# An antibody interface with a bacterial plasmid stabilization protein

The target was a bacterial plasmid stabilization protein. Its site combined a largely nonpolar helical surface, a lysine-rich loop, and a strand and loop near the C-terminus.

Target sequence: MTYRVVFAPEAEAQLIDLYRFIAEAAAPSIAAAYTEAIIRSCETLAHFPQRGIARDDIRPGLRMTHFKKKTMIAYSIMDETVAVIGIFYGGQDYGALLGGT

The binder was an antibody Fv with this starting sequence: VH: EVQLVQSGAEVKKPGASVKVSCKASGYTFTNYSMHWVRQAPGQGLEWIGGIVAANGTPKYRQKFQGRVTMTADTSTSTVYMELSSLRSEDTAVYYCARLALDEEDYLLHYAFDVWGQGTLVTVSS VL: DVQVTQSPSSLSASVGDRVTITCRSSQSLTDSPEPIPLSWYLHKPGKAPQLLIYESSNRASGVPDRFSGSGSGTDFTLTISSLQPEDFATYYCMQASVFLSTFGQGTKVEIK

Predicted complex (target, then binder):
């Protein structure tokens, strides 16, 4: 019924980098609020991991969903696990980042 | 209404310092960074630096490193910019400006959405 | 540091004209993990600058729809579709990257 949600090392690094970026551009409280909301949104994939759009055109097994208007969450589903493999903020070209090396 | 209100015009001699204030109202001061931009006569806009209001962490354009100090006072919602070792080339209108943040979804927009009225600083002997 | 260069430095136009101003950055602005960090401002003597466009193409609140922005990579454009009397001003593009902001040299739009 419920999938396990895990964060790949690159996704964890992206969250840390995003926290630092927002904290240094605006405030630590804003950084915490936004990154925690991303994490909670990722955790909701435990209940309905198929809700994202399949993007096998970019990478086999890739699914994408968004958080708010400007954050894209890249993940894959394997057995009973949802692996969050990328978190892309703003205008990043996630197609190039996920489709390349 | 979101407002940034700056201190009045200053006349200074070369070698002196000037401290300009920027008082914020109408929004949560500690959620935003505040930036300073100047325009010298006949010149374009020049970014000087910015400060995170919540913790007072500044960043300065390299050109101003060592001459500029920015501070924030959260109890009065006021940012200060002090420029030292003034030269005639520092004659300008100095603006404070807030870095835009969408409070609904906490997204930064990399633009200055609210500006103070400007403070003329004249450096003359 | 990323530099931005505007073209033209000045132009003369009449009310009702379509005006196009370009801004070129020294580095691509779409390779960063950040939103597109390019904005446009209107500045009149004796007044504070006014934000027109943020993130390359989004109109700021209260900005008339005759103002539009476009572009990606290194090349960005501000367009005024039908110039009004209040639009005669100097226009600046600005690039921001992690606490470093750089303005273009400005484009003065003058009445013909």
């Amino acid at each position: 019924m419920t999938y396990r949600v895990v964060f790949a090392p690159e996704a964890e690094a992206q969250l840390i980098d995003l926290y630092r970026f927002i904290a240094e551009a605006a405030a630590p409280s804003i950084a915490a609020a936004y990154t925690e909301a991303i994490i909670r949104s990722c955790e909701t994939l435990a209940h309905f991991p198929q809700r994202g759009i399949a993007r096998d055109d970019i990478r086999p097994g890739l699914r994408m969903t968004h958080f708010k208007k400007k954050t894209m969450i890249a993940y894959s589903i394997m057995d009973e696990t949802v692996a969050v493999i990328g978190i892309f903020y703003g205008g990043q070209d996630y197609g190039a980042l996920l489709g390349g090396t | 209404e979101v407002q940034l209100v700056q201190s009045g015009a200053e006349v200074k001699k070369p070698g002196a310092s000037v401290k300009v204030s920027c008082k914020a109202s109408g929004y949560t001061f500690t959620n935003y960074s505040m930036h300073w931009v100047r325009q010298a006569p006949g010149q374009g806009l020049e970014w000087i630096g910015g400060i995170v209001a919540a913790n007072g962490t500044p960043k300065y354009r390299q050109k101003f490193q060592g001459r500029v100090t920015m501070t924030a006072d959260t109890s009065t919602s006021t940012v200060y910019m002090e420029l030292s070792s003034l030269r005639s080339e520092d004659t300008a209108v100095y603006y404070c400006a807030r870095l835009a943040l969408d409070e609904e979804d906490y997204l930064l927009h990399y633009a200055f959405d609210v500006w103070g009225q400007g403070t003329l600083v004249t450096v003359s002997s | 540091d990323v530099q931005v260069t505007q073209s033209p430095s000045s132009l003369s136009a009449s009310v009702g004209d379509r005006v196009t101003i370009t801004c070129r950055s020294s580095q691509s602005l779409t390779d960063s993990p950040e939103p597109i960090p390019l904005s446009w401002y209107l500045h009149k003597p004796g007044k504070a600058p006014q934000l027109l466009i943020y993130e390359s193409s989004n109109r700021a609140s209260g900005v008339p729809d005759r103002f539009s922005g476009s572009g990606s990579g290194t090349d960005f454009t501000l367009t005024i579709s039908s110039l009004q009397p209040e639009d005669f001003a100097t226009y600046y593009c600005m690039q921001a990257s992690v606490f470093l902001s750089t303005f273009g040299q400005g484009t003065k739009v003058e009445i013909k």

All structures and outcomes were computed rather than measured, with each replacement's effect inferred from a model's assessment of the interface. Each mutant was compared with the template, the best design up to that point. Numbering is sequential along each chain and follows no antibody scheme.

## The binder's loops and the target's helices

Tyrosine in place of heavy Val52, with tryptophan in place of heavy Asp105, left a far weaker predicted binder. In the template, the valine lay against target Glu24 and the aspartate against target Lys68. The mutant could not be placed reliably on the target. The large rings may have crowded the interface, but their effects could not be separated.

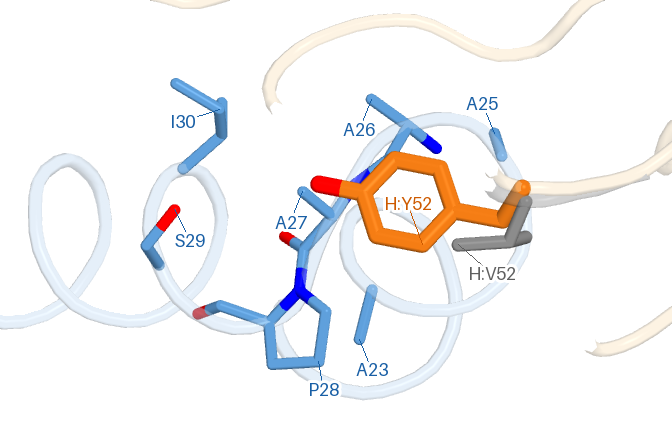
Tyrosine (orange) in place of heavy Val52 (gray), overlaid on the template's pose, with target residues including Ala25, Ala26 and Ala27 in blue. Throughout, dashed lines are the polar contacts of just the one model drawn; a bond that most other predictions lack is treated as absent in the text.

Binding was next modelled with isoleucine in place of heavy Asn31, and the result was a large loss relative to the template. This CDR-H1 asparagine had rested on target Ile30. Although isoleucine might seem a natural partner for that nonpolar residue, the mutant had no trustworthy pose. Its branched shape or the loss of the polar amide may have suited the position poorly.

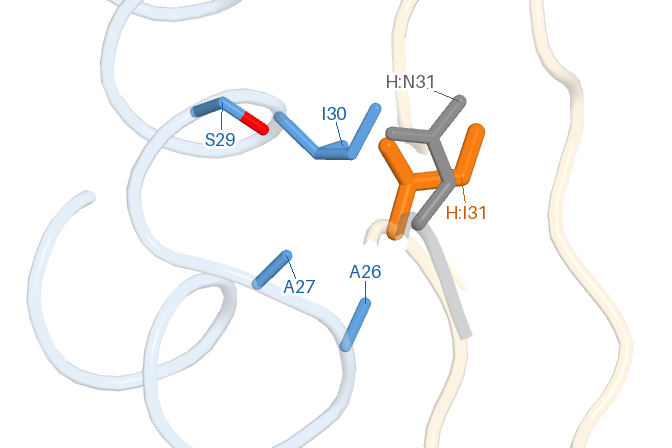
Isoleucine in place of heavy Asn31, overlaid on the template's pose near target Ser29 and Ile30.

Introducing threonine in place of heavy Asp105 and aspartate in place of light Glu34 lowered the predicted affinity. The shorter light-chain acid still touched target Phe21. Heavy Asp105 had leaned on target Lys68, whereas threonine only grazed that lysine and target Tyr34. Removing a negative charge beside a lysine was a plausible cost, though the light-chain replacement may have contributed.

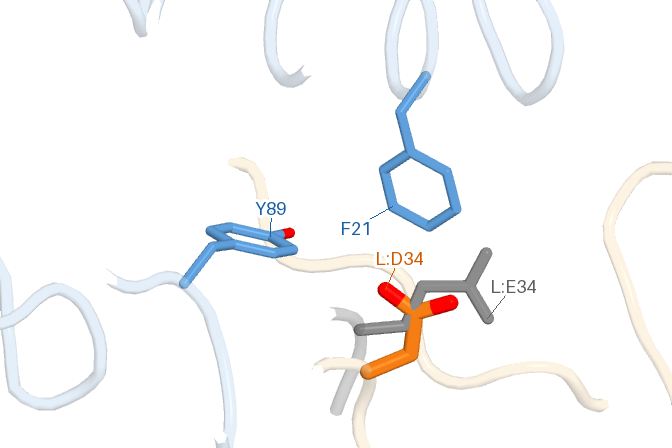
Aspartate in place of light Glu34, with target Phe21 and Tyr89.

With aspartate in place of heavy Leu108, the binder was predicted to be far weaker than the template. This CDR-H3 leucine had nestled among target Phe21, Ile22 and Ala25, while its backbone hydrogen-bonded to target Tyr89. No dependable pose emerged for the mutant. A carboxylate would probably have had to shed water in this nonpolar patch without finding a compensating partner.

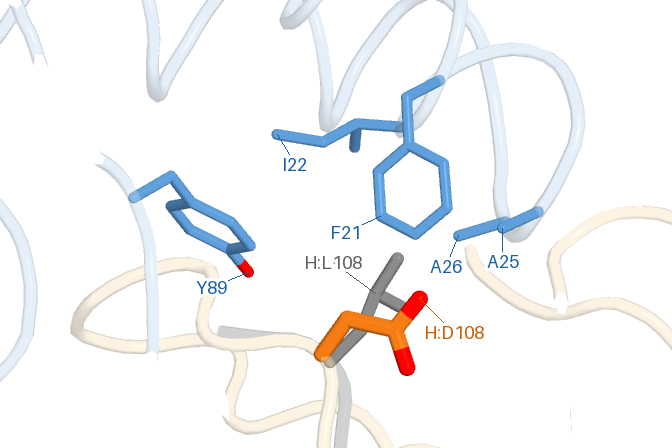
Aspartate in place of heavy Leu108, overlaid on the template's pose among target Phe21, Ile22, Ala25 and Tyr89.

Asparagine in place of heavy Ser33, together with valine in place of light Thr30, left the modelled binder much weaker. The serine had hydrogen-bonded to the backbone of target Ala25, while the threonine had no consistent target contact. The mutant's placement was uncertain. A longer side chain may not have fitted so close to the target backbone, although neither replacement was tested alone.

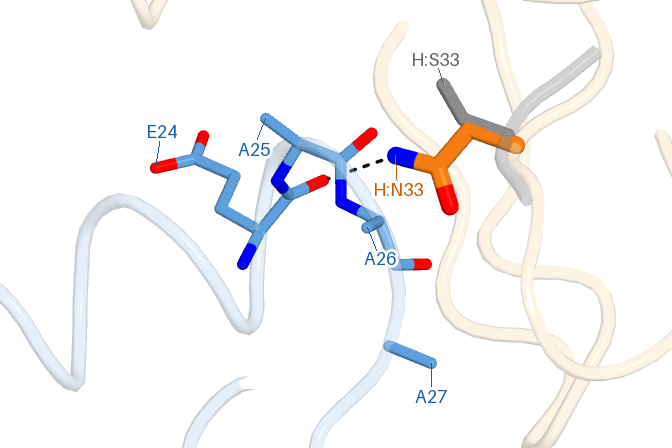
Asparagine in place of heavy Ser33, beside target Glu24 through Ala27.

For leucine in place of heavy Tyr106, predicted binding showed a gain, and this mutant became the template. Leucine covered the same target residues as tyrosine: Ile30, Ala33 and Tyr34. Elsewhere, light Pro35 came against target Lys70, and heavy Leu108 lost its backbone hydrogen bond to target Tyr89. The smaller side chain may have fitted the helix more comfortably, but the contacts did not clearly explain the gain.

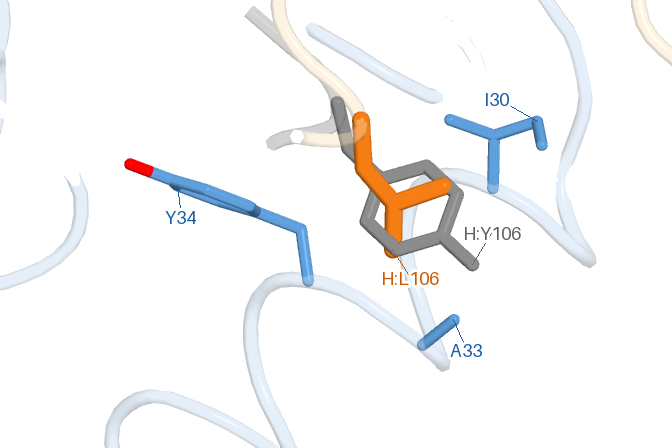
Leucine in place of heavy Tyr106, with target Ile30, Ala33 and Tyr34.

## CDR-H3 and the lysine loop

Introducing glutamate in place of heavy Leu107 and isoleucine in place of light Ser56 raised the predicted affinity, and both were carried forward. Leucine had lain against target Tyr34, Lys70 and Tyr89. Glutamate lay along target Tyr34, Lys69 and Lys70, hydrogen-bonding to the tyrosine and to the backbone of both lysines. Light position 56 made no steady contact before or after.

Around them, heavy Asp102 gained a salt bridge to target Lys69, and the heavy Leu108 backbone bonded to target Lys70 and Tyr89. Heavy Leu106 drew away from target Ala33 and Tyr34, as did light Pro35 from target Lys70. A carboxylate suits a positive loop offering hydrogen-bond donors, which suggested an explanation, but the gain belonged to the pair.

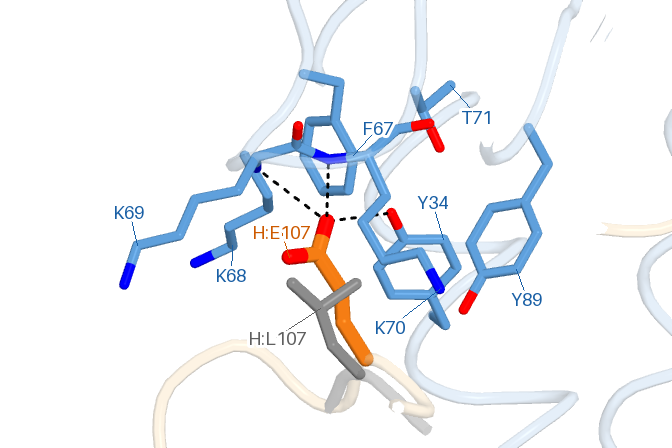
Glutamate in place of heavy Leu107, with target Tyr34, Tyr89 and Phe67 through Thr71.

The binder with phenylalanine in place of heavy Ala54 and aspartate in place of heavy Glu107 was computed to be far weaker than the template. Phenylalanine pressed on target Ala27 and Pro28, which alanine had only brushed. Aspartate formed a salt bridge with target Lys70 but lacked glutamate's hydrogen bonds.

Other contacts shifted: heavy Val52 left target Glu24, heavy Leu106 moved from target Ile30 to Ala33, and heavy Leu108 met target Ala26 while losing its bond to target Tyr89. The acid may have been too short, the ring may have displaced the binder, or both.

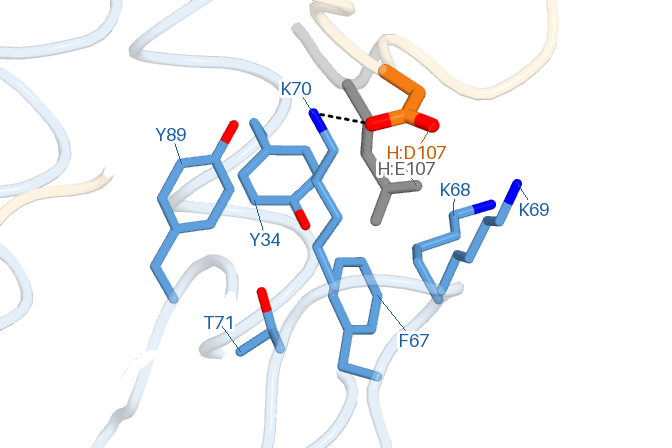
Aspartate in place of heavy Glu107, near target Tyr34, Lys69 and Lys70.

Lysine in place of heavy Asp105, with valine in place of light Ile36, left a weaker predicted binder. In this template, heavy Asp105 formed salt bridges with target Lys68 and Lys69. Lysine touched both without bridging them, and the bridge from heavy Asp102 to target Lys69 also vanished. Neither residue at light position 36 steadily contacted the target. Charge repulsion was a likely cause, though it was not isolated.

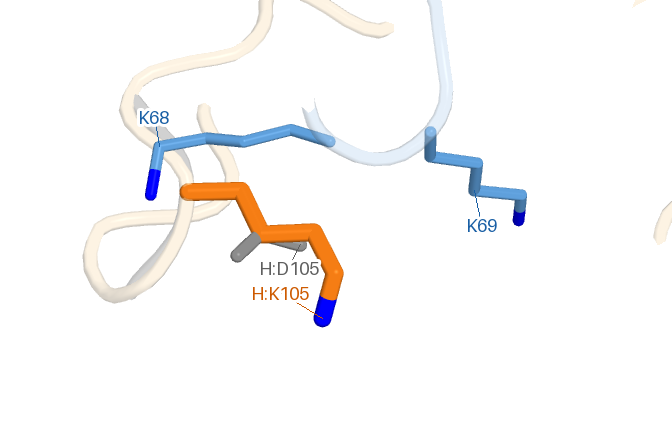
Lysine in place of heavy Asp105, beside target Lys68 and Lys69.

## The target surface from Phe21 to Ile30

Binding was modelled for phenylalanine in place of heavy Leu101, and the result was a loss. Leucine had rested on target Ile30, and phenylalanine kept that contact while also reaching target Ala26. The contacts did not explain the decline, though the rigid ring may have fitted less easily.

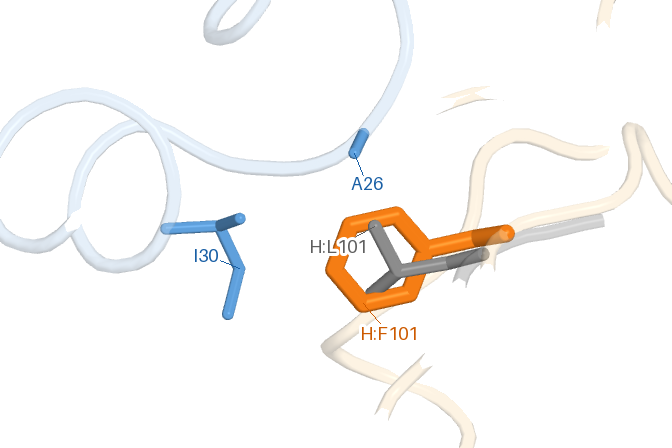
Phenylalanine in place of heavy Leu101, with target Ala26 and Ile30.

Introducing tryptophan in place of heavy Val52 sharply lowered the expected affinity. Valine had sat against target Glu24, whereas the mutant had no reliable bound arrangement. This lone replacement strengthened the inference from the earlier tyrosine mutant that this CDR-H2 position had little room for a ring.

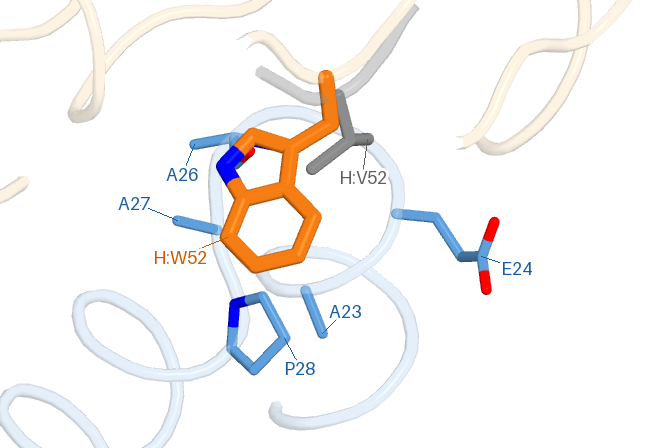
Tryptophan in place of heavy Val52, near target Glu24, Ala26 and Ala27.

With leucine in place of heavy Tyr110 and histidine in place of light Phe99, the binder was predicted to be stronger, and it became the template. The tyrosine had by then been touching target Phe21 and Tyr89, and leucine kept only Phe21. Histidine, like the phenylalanine before it, merely skimmed target Glu24. Leucine apparently sufficed against the aromatic ring, but no new contact accounted for the gain, and neither replacement could be credited alone.

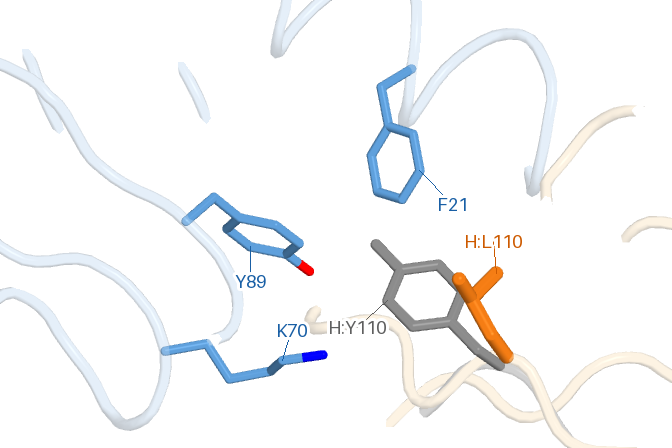
Leucine in place of heavy Tyr110, with target Phe21, Lys70 and Tyr89.

## The light-chain edge and the neighbouring helices

Asparagine in place of light Pro33, with leucine in place of light Glu55, left the modelled binder weaker. The proline's backbone had hydrogen-bonded to target Gln92. Asparagine scarcely reached that residue, and light Ser32 took over the bond. Leucine touched target Lys70 but could not keep glutamate's salt bridge, and heavy Leu108 lost its backbone bond to the same lysine. These losses at target Lys70 may have been the larger cost.

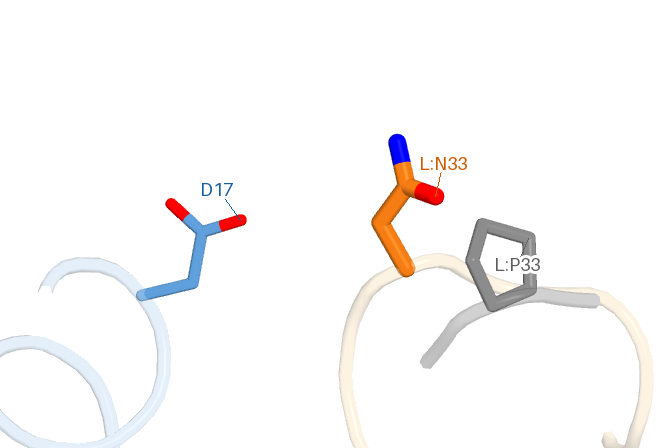
Asparagine in place of light Pro33, with the template overlaid on the mutant's pose and target Asp17 drawn.

For arginine in place of light Pro33, predicted binding was about level with the template, which was retained. The backbone hydrogen bond to target Gln92 survived, and light Pro35 gained a contact with that glutamine. A bond made by the backbone can tolerate quite different side chains, although the preceding mutant showed that it did not always persist.

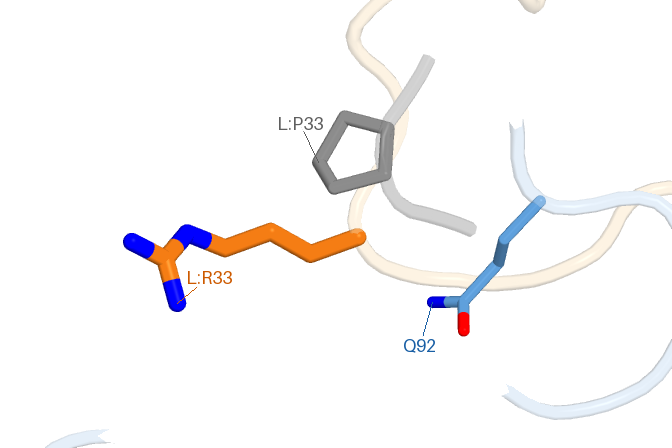
Arginine in place of light Pro33 near target Gln92, with the template overlaid on the mutant's pose.

Introducing valine in place of heavy Leu108 and tyrosine in place of light Glu34 kept the predicted affinity about the same, and neither was carried forward. Valine lost target Phe21 but kept contact with target Ile22 and Ala25, along with the backbone bonds to target Lys70 and Tyr89. Light Glu34 no longer had a steady contact, whereas tyrosine touched target Asp17 and Tyr89 and bonded to the backbone of target Leu18. Valine's nonpolar character may have sufficed where aspartate failed, or the tyrosine may have offset a loss.

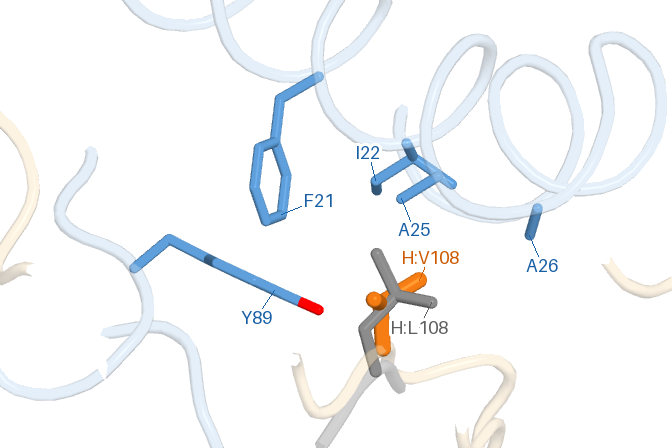
Valine in place of heavy Leu108, among target Phe21, Ile22, Ala25 and Tyr89.

The binder with valine in place of heavy Asn31 and histidine in place of heavy Val52 was predicted to be far weaker than the template. Valine made only glancing contact with target Ile30, where asparagine had rested, and histidine met target Ala26 and Ala27 instead of Glu24. Heavy Ser33 lost its hydrogen bond to target Ala25, heavy Leu99 lost the same alanine, and heavy Leu101 lost target Ile30. This suggested that the heavy chain had been unseated from the helices, consistent with earlier losses involving both positions.

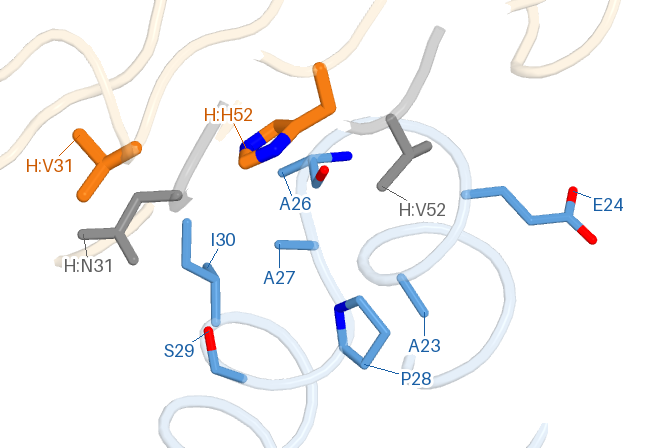
Histidine in place of heavy Val52 and valine in place of heavy Asn31, with target Glu24, Ala26, Ala27 and Ile30.

## The whole interface

The best design carried leucine in place of heavy Tyr106 and Tyr110, glutamate in place of heavy Leu107, isoleucine in place of light Ser56, and histidine in place of light Phe99. Its predicted binding was far better than that of the start, and its interface was modelled with confidence.

Its sequence: VH: EVQLVQSGAEVKKPGASVKVSCKASGYTFTNYSMHWVRQAPGQGLEWIGGIVAANGTPKYRQKFQGRVTMTADTSTSTVYMELSSLRSEDTAVYYCARLALDEEDLELHLAFDVWGQGTLVTVSS VL: DVQVTQSPSSLSASVGDRVTITCRSSQSLTDSPEPIPLSWYLHKPGKAPQLLIYEISNRASGVPDRFSGSGSGTDFTLTISSLQPEDFATYYCMQASVHLSTFGQGTKVEIK

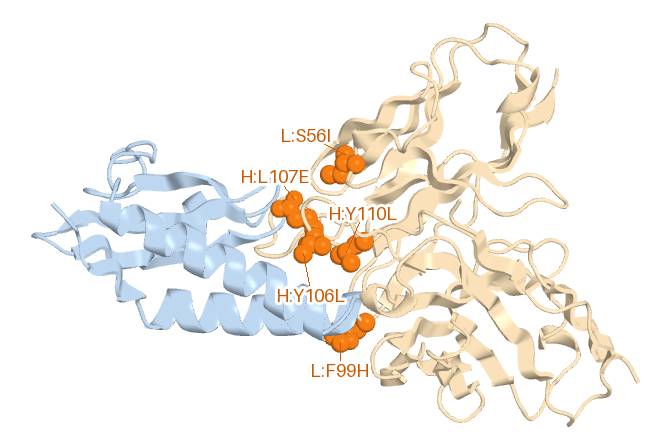
The final complex, with the target pale blue, the binder pale orange, and side chains that differ from the start as orange spheres.

On the target's helices, the predictions favored aliphatic side chains: heavy Leu108 against Phe21, Ile22 and Ala25, supported by heavy Leu99, heavy Leu110 and light Val98, with heavy Leu101 and Leu106 against Ile30. Beside them, they favored keeping the compact heavy Asn31, Ser33 and Val52.

At the target's lysine loop, they favored acids: heavy Asp102, heavy Asp105 and light Glu55 for salt bridges, and heavy Glu107 for its reach to the loop backbone and target Tyr34. At light position 33, either proline or arginine supported a backbone bond to target Gln92.

The clearest predicted liabilities were aspartate at heavy 108, isoleucine at heavy 31, and bulky rings at heavy 52 or 101. Paired replacements also argued, less directly, against enlarging heavy Ser33 or Ala54, shortening heavy Glu107, or removing the acids that faced the target's lysines.